Mutations in a nanobody modelled against a DUF4258 domain-containing protein

The target was a DUF4258 domain-containing protein from Corynebacterium, possibly a single domain of it: MTSELVLTAHARRRMRQRGISQNEILQVLRDPETRFPGKSPGTTQYRKKLGNVICVVAVDDEYPWKIVTVFSVEEGF

The starting binder was a nanobody of 117 residues: DVQLVESGGGVVQPGGSLRLSCVASGYTVSTNHQGWYRQAPGKEREKVAHINPFGRTTYADSAKGRFTISRDESKNTVYLQMNSLRPEDTAAYYCRALVPGLLRQYWGQGTLVTVSS

Backbone model:
């Protein structure tokens, strides 16, 4: 948490709501299976199957990595 | 190891053009985030341009309409085309990469651009 990532209050709430851990967020960012443009300008969505498909939305041009939101989807979506 | 090497800086008259290059190694430019920043003496380093993995670009207000960021996958290189240069564009220009797989940012050594009569 205190190294590579900045978790917004919204992202932390979504992590709690969805049962998504910081370790899962790191796994998605380190080795994404797919990526899409985020809905908001200047963001990118990264996805990886870790049981469910974990989805991470991050700001394109910030460091440390700023996480806007997270969610999960079932495979086959 | 990740390495970024800038080139193409120099001295140019107002109204002139320069093309900066940033050759990357240790990662692929087309699947990562690339940007150009600049720092003039006595000023904070500022963003100039950014290109994301999908080719979407953003520019600082001071650069819009004059500068274009682009990349060439075959050469693993990022460019900044600078047109209509002004004395206030004088700065050290730095290439910057955000590499998700390494969760790190990387900077080049910089290339100096001087715009003067």
């Amino acid at each position: 948490m205190t190294s590579e990532l900045v978790l917004t209050a919204h992202a932390r709430r979504r992590m709690r709501q969805r049962g998504i851990s910081q370790n899962e967020i790191l796994q998605v960012l380190r080795d994404p299976e797919t990526r899409f443009p985020g809905k908001s300008p200047g963001t990118t969505q990264y996805r990886k199957k870790l049981g469910n498909v974990i989805c991470v939305v991050a700001v394109d041009d910030e460091y440390p990595w700023k996480i806007v939101t997270v969610f999960s989807v079932e495979e086959g979506f | 190891d990740v390495q970024l090497v800038e080139s193409g800086g120099g001295v140019v008259q107002p109204g002139g053009s320069l093309r900066l290059s940033c050759v990357a190694s240790g990662y692929t430019v087309s699947t990562n985030h690339q940007g150009w920043y600049r720092q003039a003496p006595g000023k904070e380093r500022e963003k100039v341009a950014h290109i994301n993995p999908f080719g979407r670009t953003t520019y600082a207000d001071s650069a819009k309409g004059r500068f274009t960021i682009s990349r060439d996958e075959s050469k693993n290189t990022v460019y900044l085309q600078m047109n209509s240069l002004r004395p206030e564009d004088t700065a050290a220009y730095y290439c910057r990469a955000l590499v998700p797989g390494l969760l790190r940012q990387y900077w080049g050594q910089g290339t100096l651009v001087t715009v003067s009569s």

The site comprised the target's helical Leu26, Leu29 and Arg30, strand residues Arg35, Phe36, Pro37, Thr44, Tyr46 and Trp65, and loop residues Glu4, Asp31, Pro32 and Asp60 to Tyr63. Numbering ran sequentially along each chain, without an antibody scheme. All structures, and all gains, losses and neutral effects, were computed rather than measured. Each mutant was built from and compared with the working design, the best nanobody up to that point.

The first mutant had leucine in place of Pro53 in CDR2, whose contacts were unknown because the starting nanobody had no reliable pose. It was predicted to bind more strongly and became the working design. Leu53 lay against target Arg35 and Thr44, suggesting that the longer side chain supplied useful nonpolar contact.

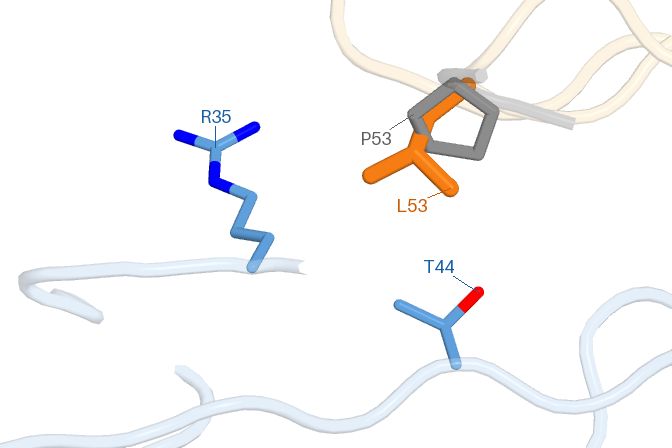
Leucine in place of Pro53 beside target Arg35 and Thr44, with the old side chain gray, the new one orange and target residues blue. In every panel, a dashed line is a polar contact in that particular model; a bond that most other predictions lack is treated as absent in the text.

Isoleucine in place of Thr31 (CDR1) was combined with glutamine in place of Leu98 (CDR3). The threonine had grazed target Arg35, and the leucine had packed against target Asp61 and Trp65. This mutant was a far worse predicted binder than the working design. No dependable pose emerged, though a polar amide may have been a poor substitute for leucine beside the tryptophan.

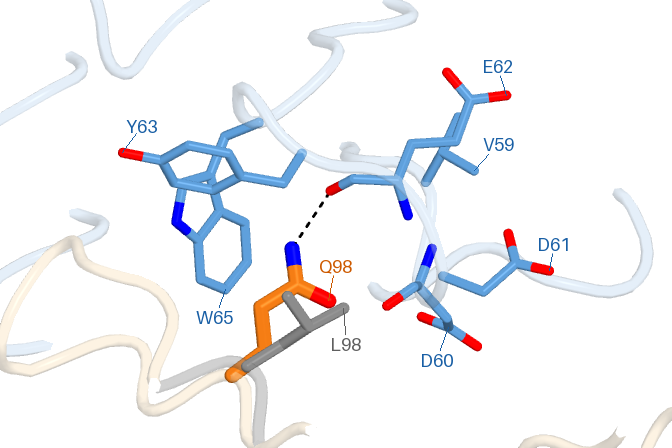
Glutamine in place of Leu98, with target Val59 to Tyr63 and Trp65.

Aspartate in place of Thr31 was paired with alanine in place of Gly101 (CDR3), which had only brushed target Leu29 and Arg30. Predicted affinity rose, and both mutations were kept. The binder's Asp31 formed a salt bridge and a backbone hydrogen bond with target Arg35, and Ala101 rested on target Arg30, although binder Leu103 left target Leu29. Either the charge pairing or the added methyl group could have helped.

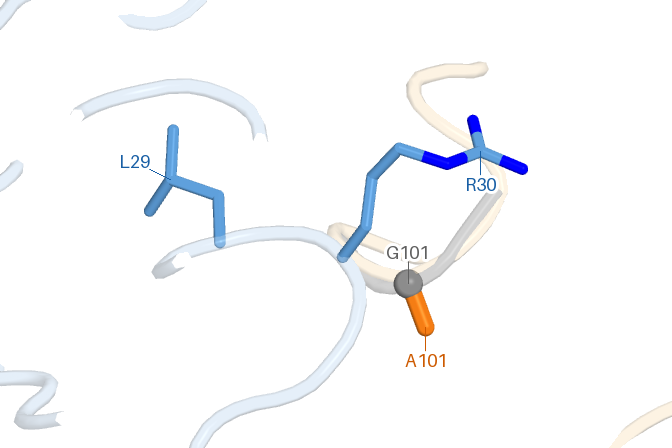
Alanine in place of Gly101, with target Leu29 and Arg30.

The next mutant carried tyrosine in place of Phe54 (CDR2) and proline in place of Leu98. The phenylalanine had covered target Arg35, Phe36, Pro37 and Thr44, and the leucine had met target Asp61. Modelled binding was much weaker. The complex could not be placed reliably, leaving the added hydroxyl and proline's backbone constraint both as possible causes.

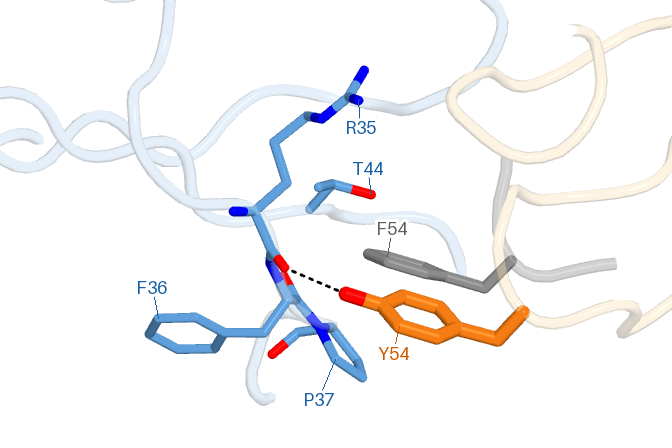
Tyrosine in place of Phe54, with target Arg35, Phe36, Pro37 and Thr44.

Glutamine in place of Asn52 (CDR2) accompanied lysine in place of Pro100 (CDR3). The asparagine had hydrogen-bonded to target Asp60, and the proline had rested on target Trp65. The result was predicted to be a far poorer binder than the working design. Lys100 reached target Leu29, Tyr46 and Trp65, but Gln52 lacked the hydrogen bond, and binder Leu103 lost its backbone bond to target Tyr63. The longer amide may have fitted badly.

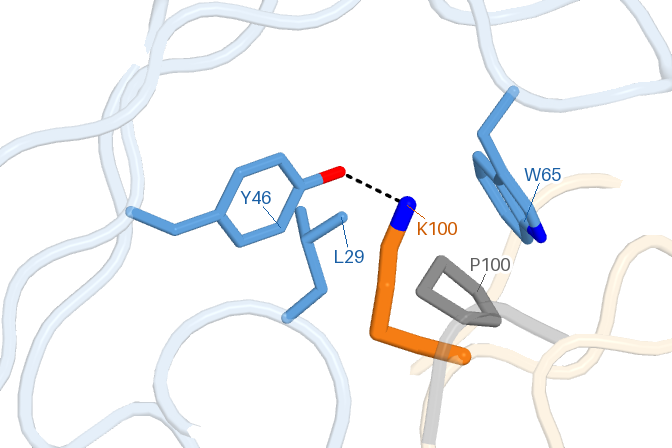
Lysine in place of Pro100, with target Leu29, Tyr46 and Trp65.

Valine in place of Phe54 was tested with isoleucine in place of Leu102 (CDR3), a residue in only slight contact with target Arg30. A large loss of affinity was predicted. Ile102 remained peripheral, while Val54 kept only Pro37 of the ring's target partners. Valine was probably too short to span that patch.

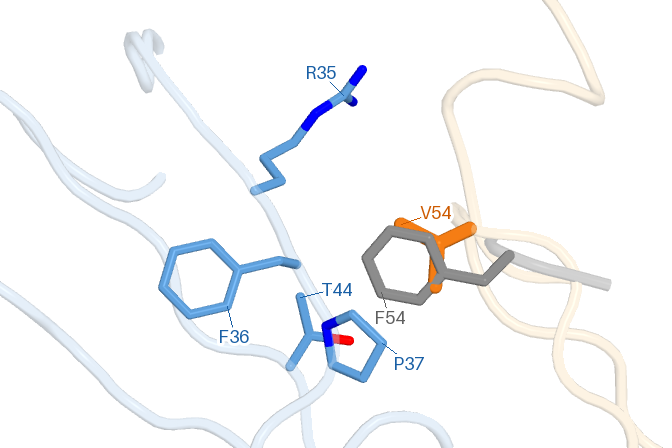
Valine in place of Phe54, with target Arg35, Phe36, Pro37 and Thr44.

Leucine in place of His33 (CDR1) came with arginine in place of Leu102. The histidine had hydrogen-bonded to target Tyr46 and packed on target Asp60. This mutant was expected to bind less strongly. Arg102 found no steady partner, and Leu33 lay against the aspartate with no hydrogen bond, suggesting that position 33 favored a polar group.

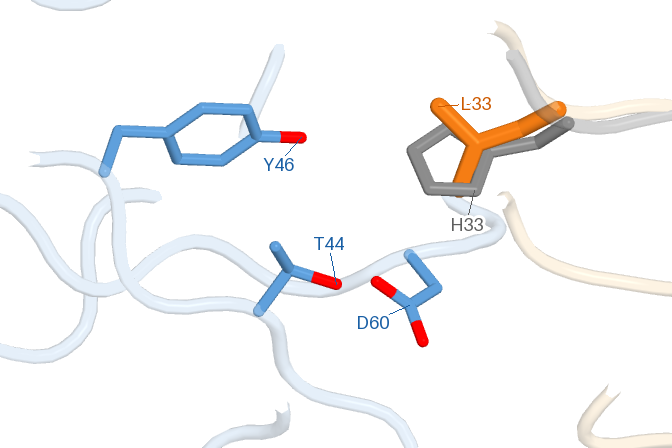
Leucine in place of His33, with target Thr44, Tyr46 and Asp60.

Methionine in place of Arg56 (CDR2), which had no steady target contact, was combined with arginine in place of Pro100, which sat on target Trp65. The mutant was a far better predicted binder and became the working design. Met56 packed on target Pro37. Arg100 lay along target Leu29, Pro32, Tyr46 and Trp65 and hydrogen-bonded to the backbone of target Leu29 and Arg30. These additions apparently outweighed its proximity to the like-charged target Arg35 and the loss of binder Asp31's bonds to that residue.

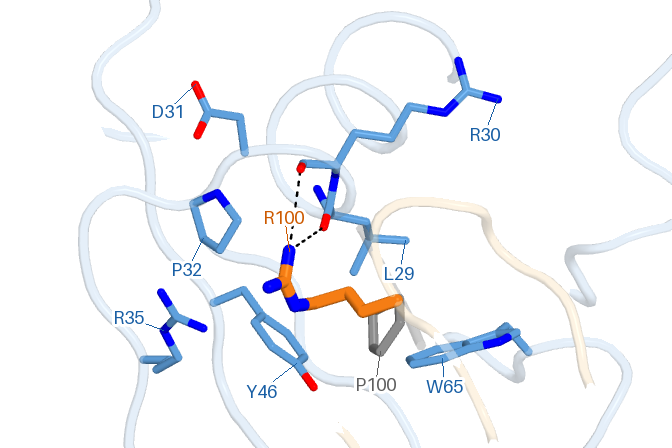
Arginine in place of Pro100, with target Leu29 to Pro32, Arg35, Tyr46 and Trp65.

Arginine in place of Leu98 was tested alone, where the leucine had packed against target Asp61, Tyr63 and Trp65. Predicted affinity fell sharply. Arg98 hydrogen-bonded to the backbone of target Val59, Asp60 and Glu62 but formed no salt bridge, and binder His33 lost contact with target Trp65. Despite the nearby acids, this position seemed better suited to a compact hydrophobic residue.

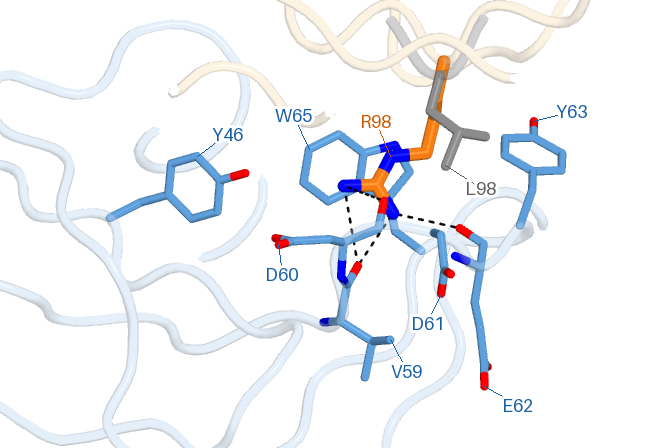
Arginine in place of Leu98, with target Tyr46, Val59 to Tyr63 and Trp65.

Serine in place of Asn52 shortened a residue that had packed on and hydrogen-bonded to target Asp60. The mutant was predicted to bind more weakly. Ser52 scarcely reached the aspartate, so it was probably too short to keep the bond.

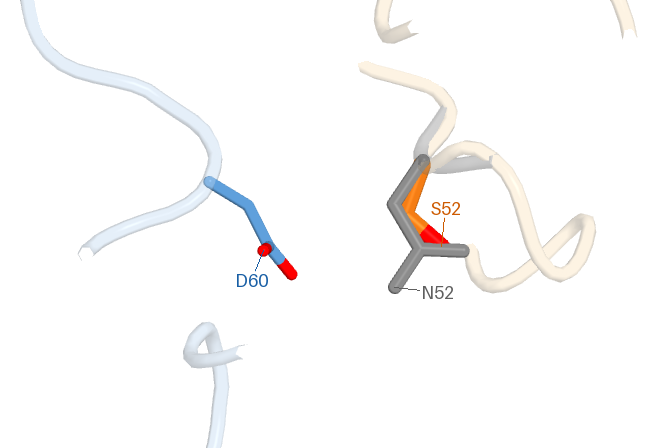
Serine in place of Asn52, with target Asp60.

Glutamate in place of Arg100 was paired with phenylalanine in place of Leu103 (CDR3). The arginine had bonded to the backbone of target Leu29 and Arg30, and the leucine had touched target Glu4, Leu29 and Trp65. The model made this a far worse binder than the working design. Glu100 formed a salt bridge with target Arg35 and a hydrogen bond with target Tyr46, and Phe103 widened its contacts. These gains apparently could not replace the backbone bonds, which a carboxylate cannot donate.

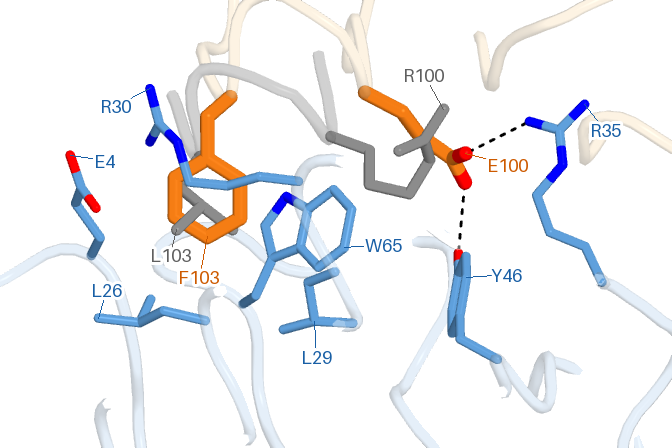
Glutamate in place of Arg100 and phenylalanine in place of Leu103, with target Glu4, Leu26, Leu29, Arg30, Arg35, Tyr46 and Trp65.

Asparagine in place of His33 came with phenylalanine in place of His50 (CDR2). Both histidines had packed on target Asp60, with His33 also touching target Trp65 and His50 target Asp61. An affinity gain was predicted, and both mutations were carried forward. Asn33 hydrogen-bonded to the backbone of target Asp60, and Phe50 lay against both aspartates. The new bond was a plausible contributor, though neither mutation was tested alone.

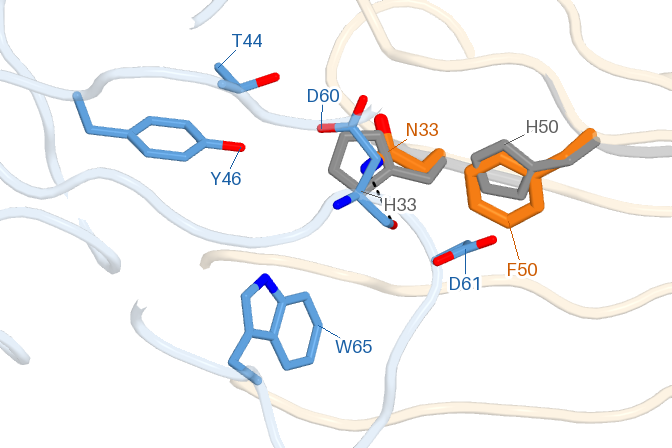
Asparagine in place of His33 and phenylalanine in place of His50, with target Thr44, Tyr46, Asp60, Asp61 and Trp65.

Tyrosine in place of Asn52 enlarged the residue bonded to target Asp60. Binding was computed to be weaker. Tyr52 bonded to target Asp61 instead, and binder Met56 came away from target Pro37. Salt bridges gained elsewhere did not compensate, consistent with a preference for asparagine's size and its bond to target Asp60.

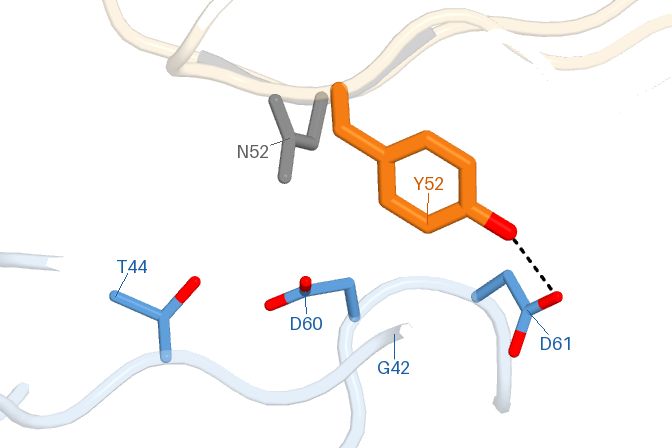
Tyrosine in place of Asn52, with target Gly42, Thr44, Asp60 and Asp61.

Lysine in place of Leu98 and phenylalanine in place of Arg100 altered the contacts with the target's Asp61, Tyr63 and Trp65 and with its Leu29 and Arg30 backbone, respectively. This was a much poorer predicted binder than the working design. Lys98 bonded to the backbone of target Asp60 and Glu62 but left target Tyr63. Phe100 packed on target Tyr46 and Trp65 without arginine's hydrogen bonds. Either change could have been costly.

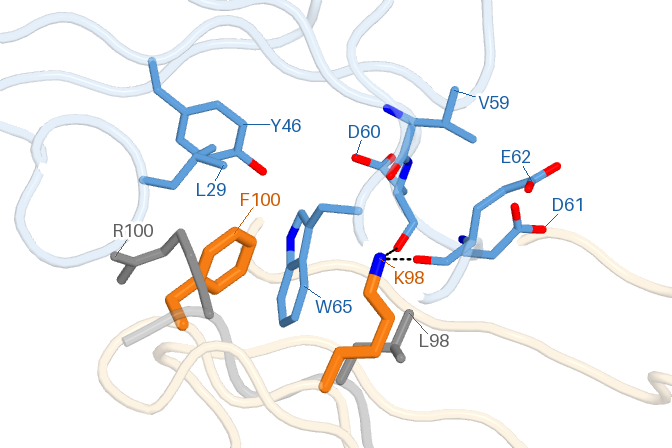
Lysine in place of Leu98 and phenylalanine in place of Arg100, with target Leu29, Tyr46, Val59 to Glu62 and Trp65.

Glycine in place of Arg100 removed the side chain that had bonded to the target backbone and packed on target Leu29, Pro32 and Tyr46. The predicted affinity loss was large, and no trustworthy pose remained. Because this mutation was isolated, it pointed to the arginine as an anchor, although added loop flexibility may also have mattered.

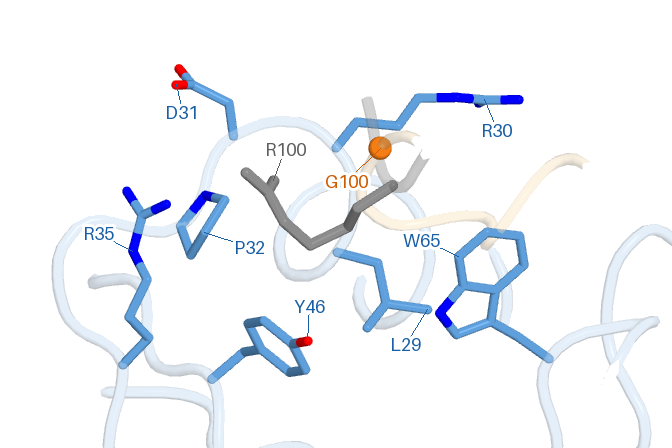
Glycine in place of Arg100, laid onto the earlier pose, with target Leu29 to Pro32, Arg35, Tyr46 and Trp65.

Histidine in place of Phe50 and glycine in place of Ala101 restored two starting residues. The phenylalanine had packed on target Asp60 and Asp61, and the alanine had by then only grazed target Arg30. The mutant was predicted to bind less strongly. His50 added a bond to the backbone of target Asp60, but binder Arg100 lost its bond to that of target Arg30. Glycine may have loosened the loop beside this anchor.

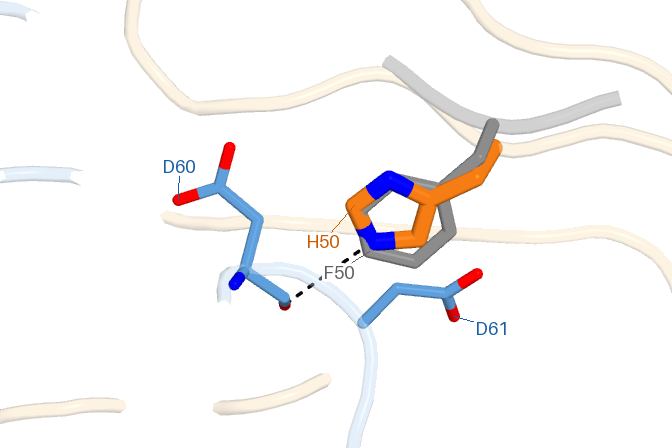
Histidine in place of Phe50, with target Asp60 and Asp61.

Tyrosine in place of Arg96 (CDR3) was combined with lysine in place of Leu103. The arginine had bonded to the backbone of target Asp61, and the leucine had packed on target Leu29, Arg30 and Trp65. The mutant was modelled as a far worse binder than the working design. Tyr96 made only glancing contacts, Lys103 had just a backbone bond to target Tyr63, and binder Arg100 moved to the backbone of target Val59 and Glu62. Losing the nonpolar contact may have released CDR3 from the target's helix.

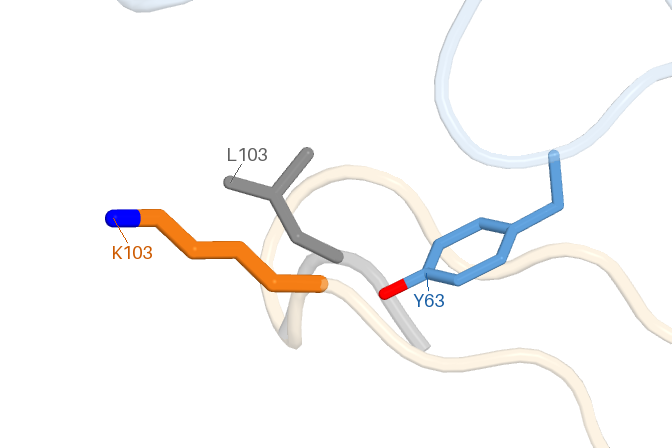
Lysine in place of Leu103 beside target Tyr63, with the old binder laid onto the new pose.

Leucine in place of Phe54, the ring over target Arg35 to Pro37 and Thr44, was paired with lysine in place of Arg104 (CDR3), which skimmed target Tyr63 and Trp65. Predicted affinity was about equal, and the working design was unchanged. Leu54 kept all those partners except the threonine, and Lys104 stayed peripheral. Position 54 thus seemed to need hydrophobic reach more than aromaticity.

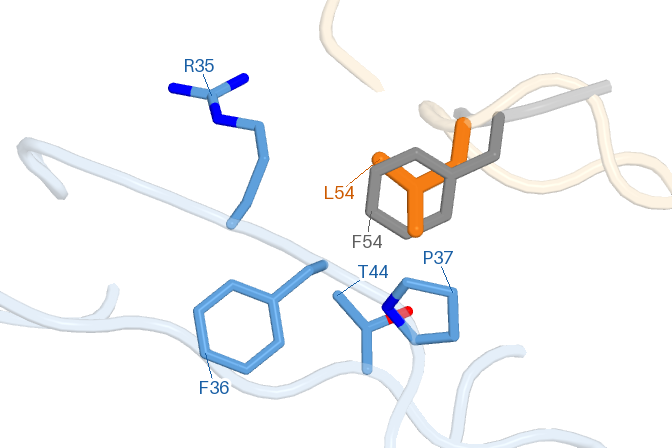
Leucine in place of Phe54, with target Arg35, Phe36, Pro37 and Thr44.

Tyrosine in place of Leu98 and phenylalanine in place of Leu103 enlarged two residues that had both packed on target Trp65. The mutant was expected to bind more weakly. Tyr98 hydrogen-bonded to target Asp61 and Phe103 spread toward the target's N-terminus, but both left the tryptophan. Binder Arg96 and Arg100 each lost a bond to the target backbone, suggesting that the rings displaced CDR3.

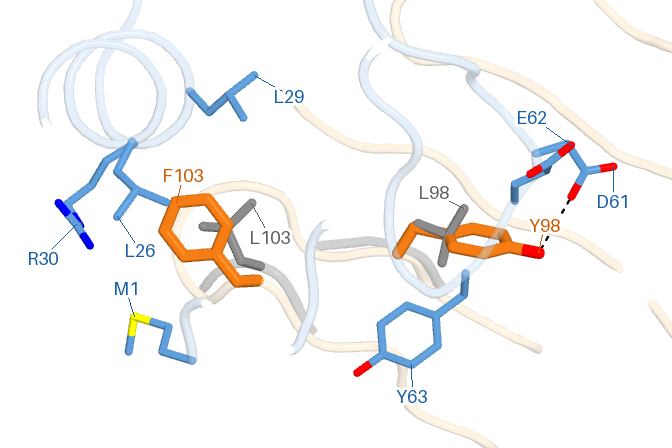
Tyrosine in place of Leu98 and phenylalanine in place of Leu103, with target Met1, Leu26, Leu29, Arg30 and Asp61 to Tyr63.

The best design overall carried Asp31, Asn33, Phe50, Leu53, Met56, Arg100 and Ala101. It had a confidently modelled interface and was predicted to bind far more strongly than the starting nanobody: DVQLVESGGGVVQPGGSLRLSCVASGYTVSDNNQGWYRQAPGKEREKVAFINLFGMTTYADSAKGRFTISRDESKNTVYLQMNSLRPEDTAAYYCRALVRALLRQYWGQGTLVTVSS

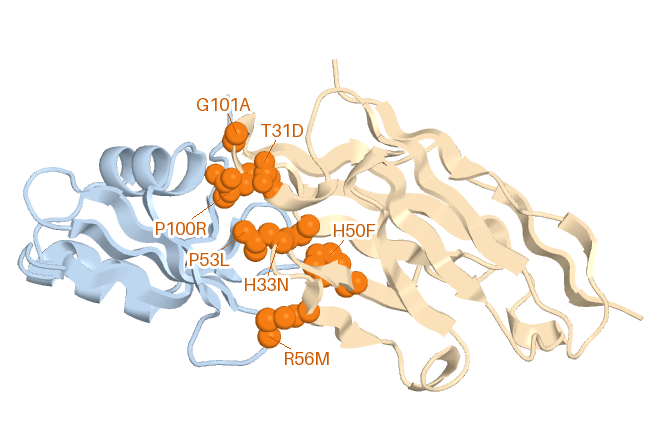
The final complex, with the target pale blue, the binder pale orange and side chains differing from the start as orange spheres.

The predictions favored a binder that engaged three parts of the target. At the target's Leu29 and Arg30, they favored Arg100 for backbone hydrogen bonds and packing, with Leu103 bridging to target Trp65. Along the target's Arg35 to Pro37, they favored sizeable hydrophobic residues: Leu53, Met56 and phenylalanine or leucine at 54. At the target's acidic loop, they favored the short amides Asn33 and Asn52 bonding to target Asp60, Phe50 packing alongside, and Arg96 and framework Lys47 engaging target Asp61, with Leu98 against target Tyr63 and Trp65.

The clearest changes to avoid, each tested alone, were glycine at binder position 100, arginine at 98, and serine or tyrosine at 52. Paired mutations also argued, less directly, against other replacements for Leu98 or Arg100, valine at 54, and lysine or phenylalanine at 103. New salt bridges and broader contacts did not improve predicted binding when they came at the expense of these anchors.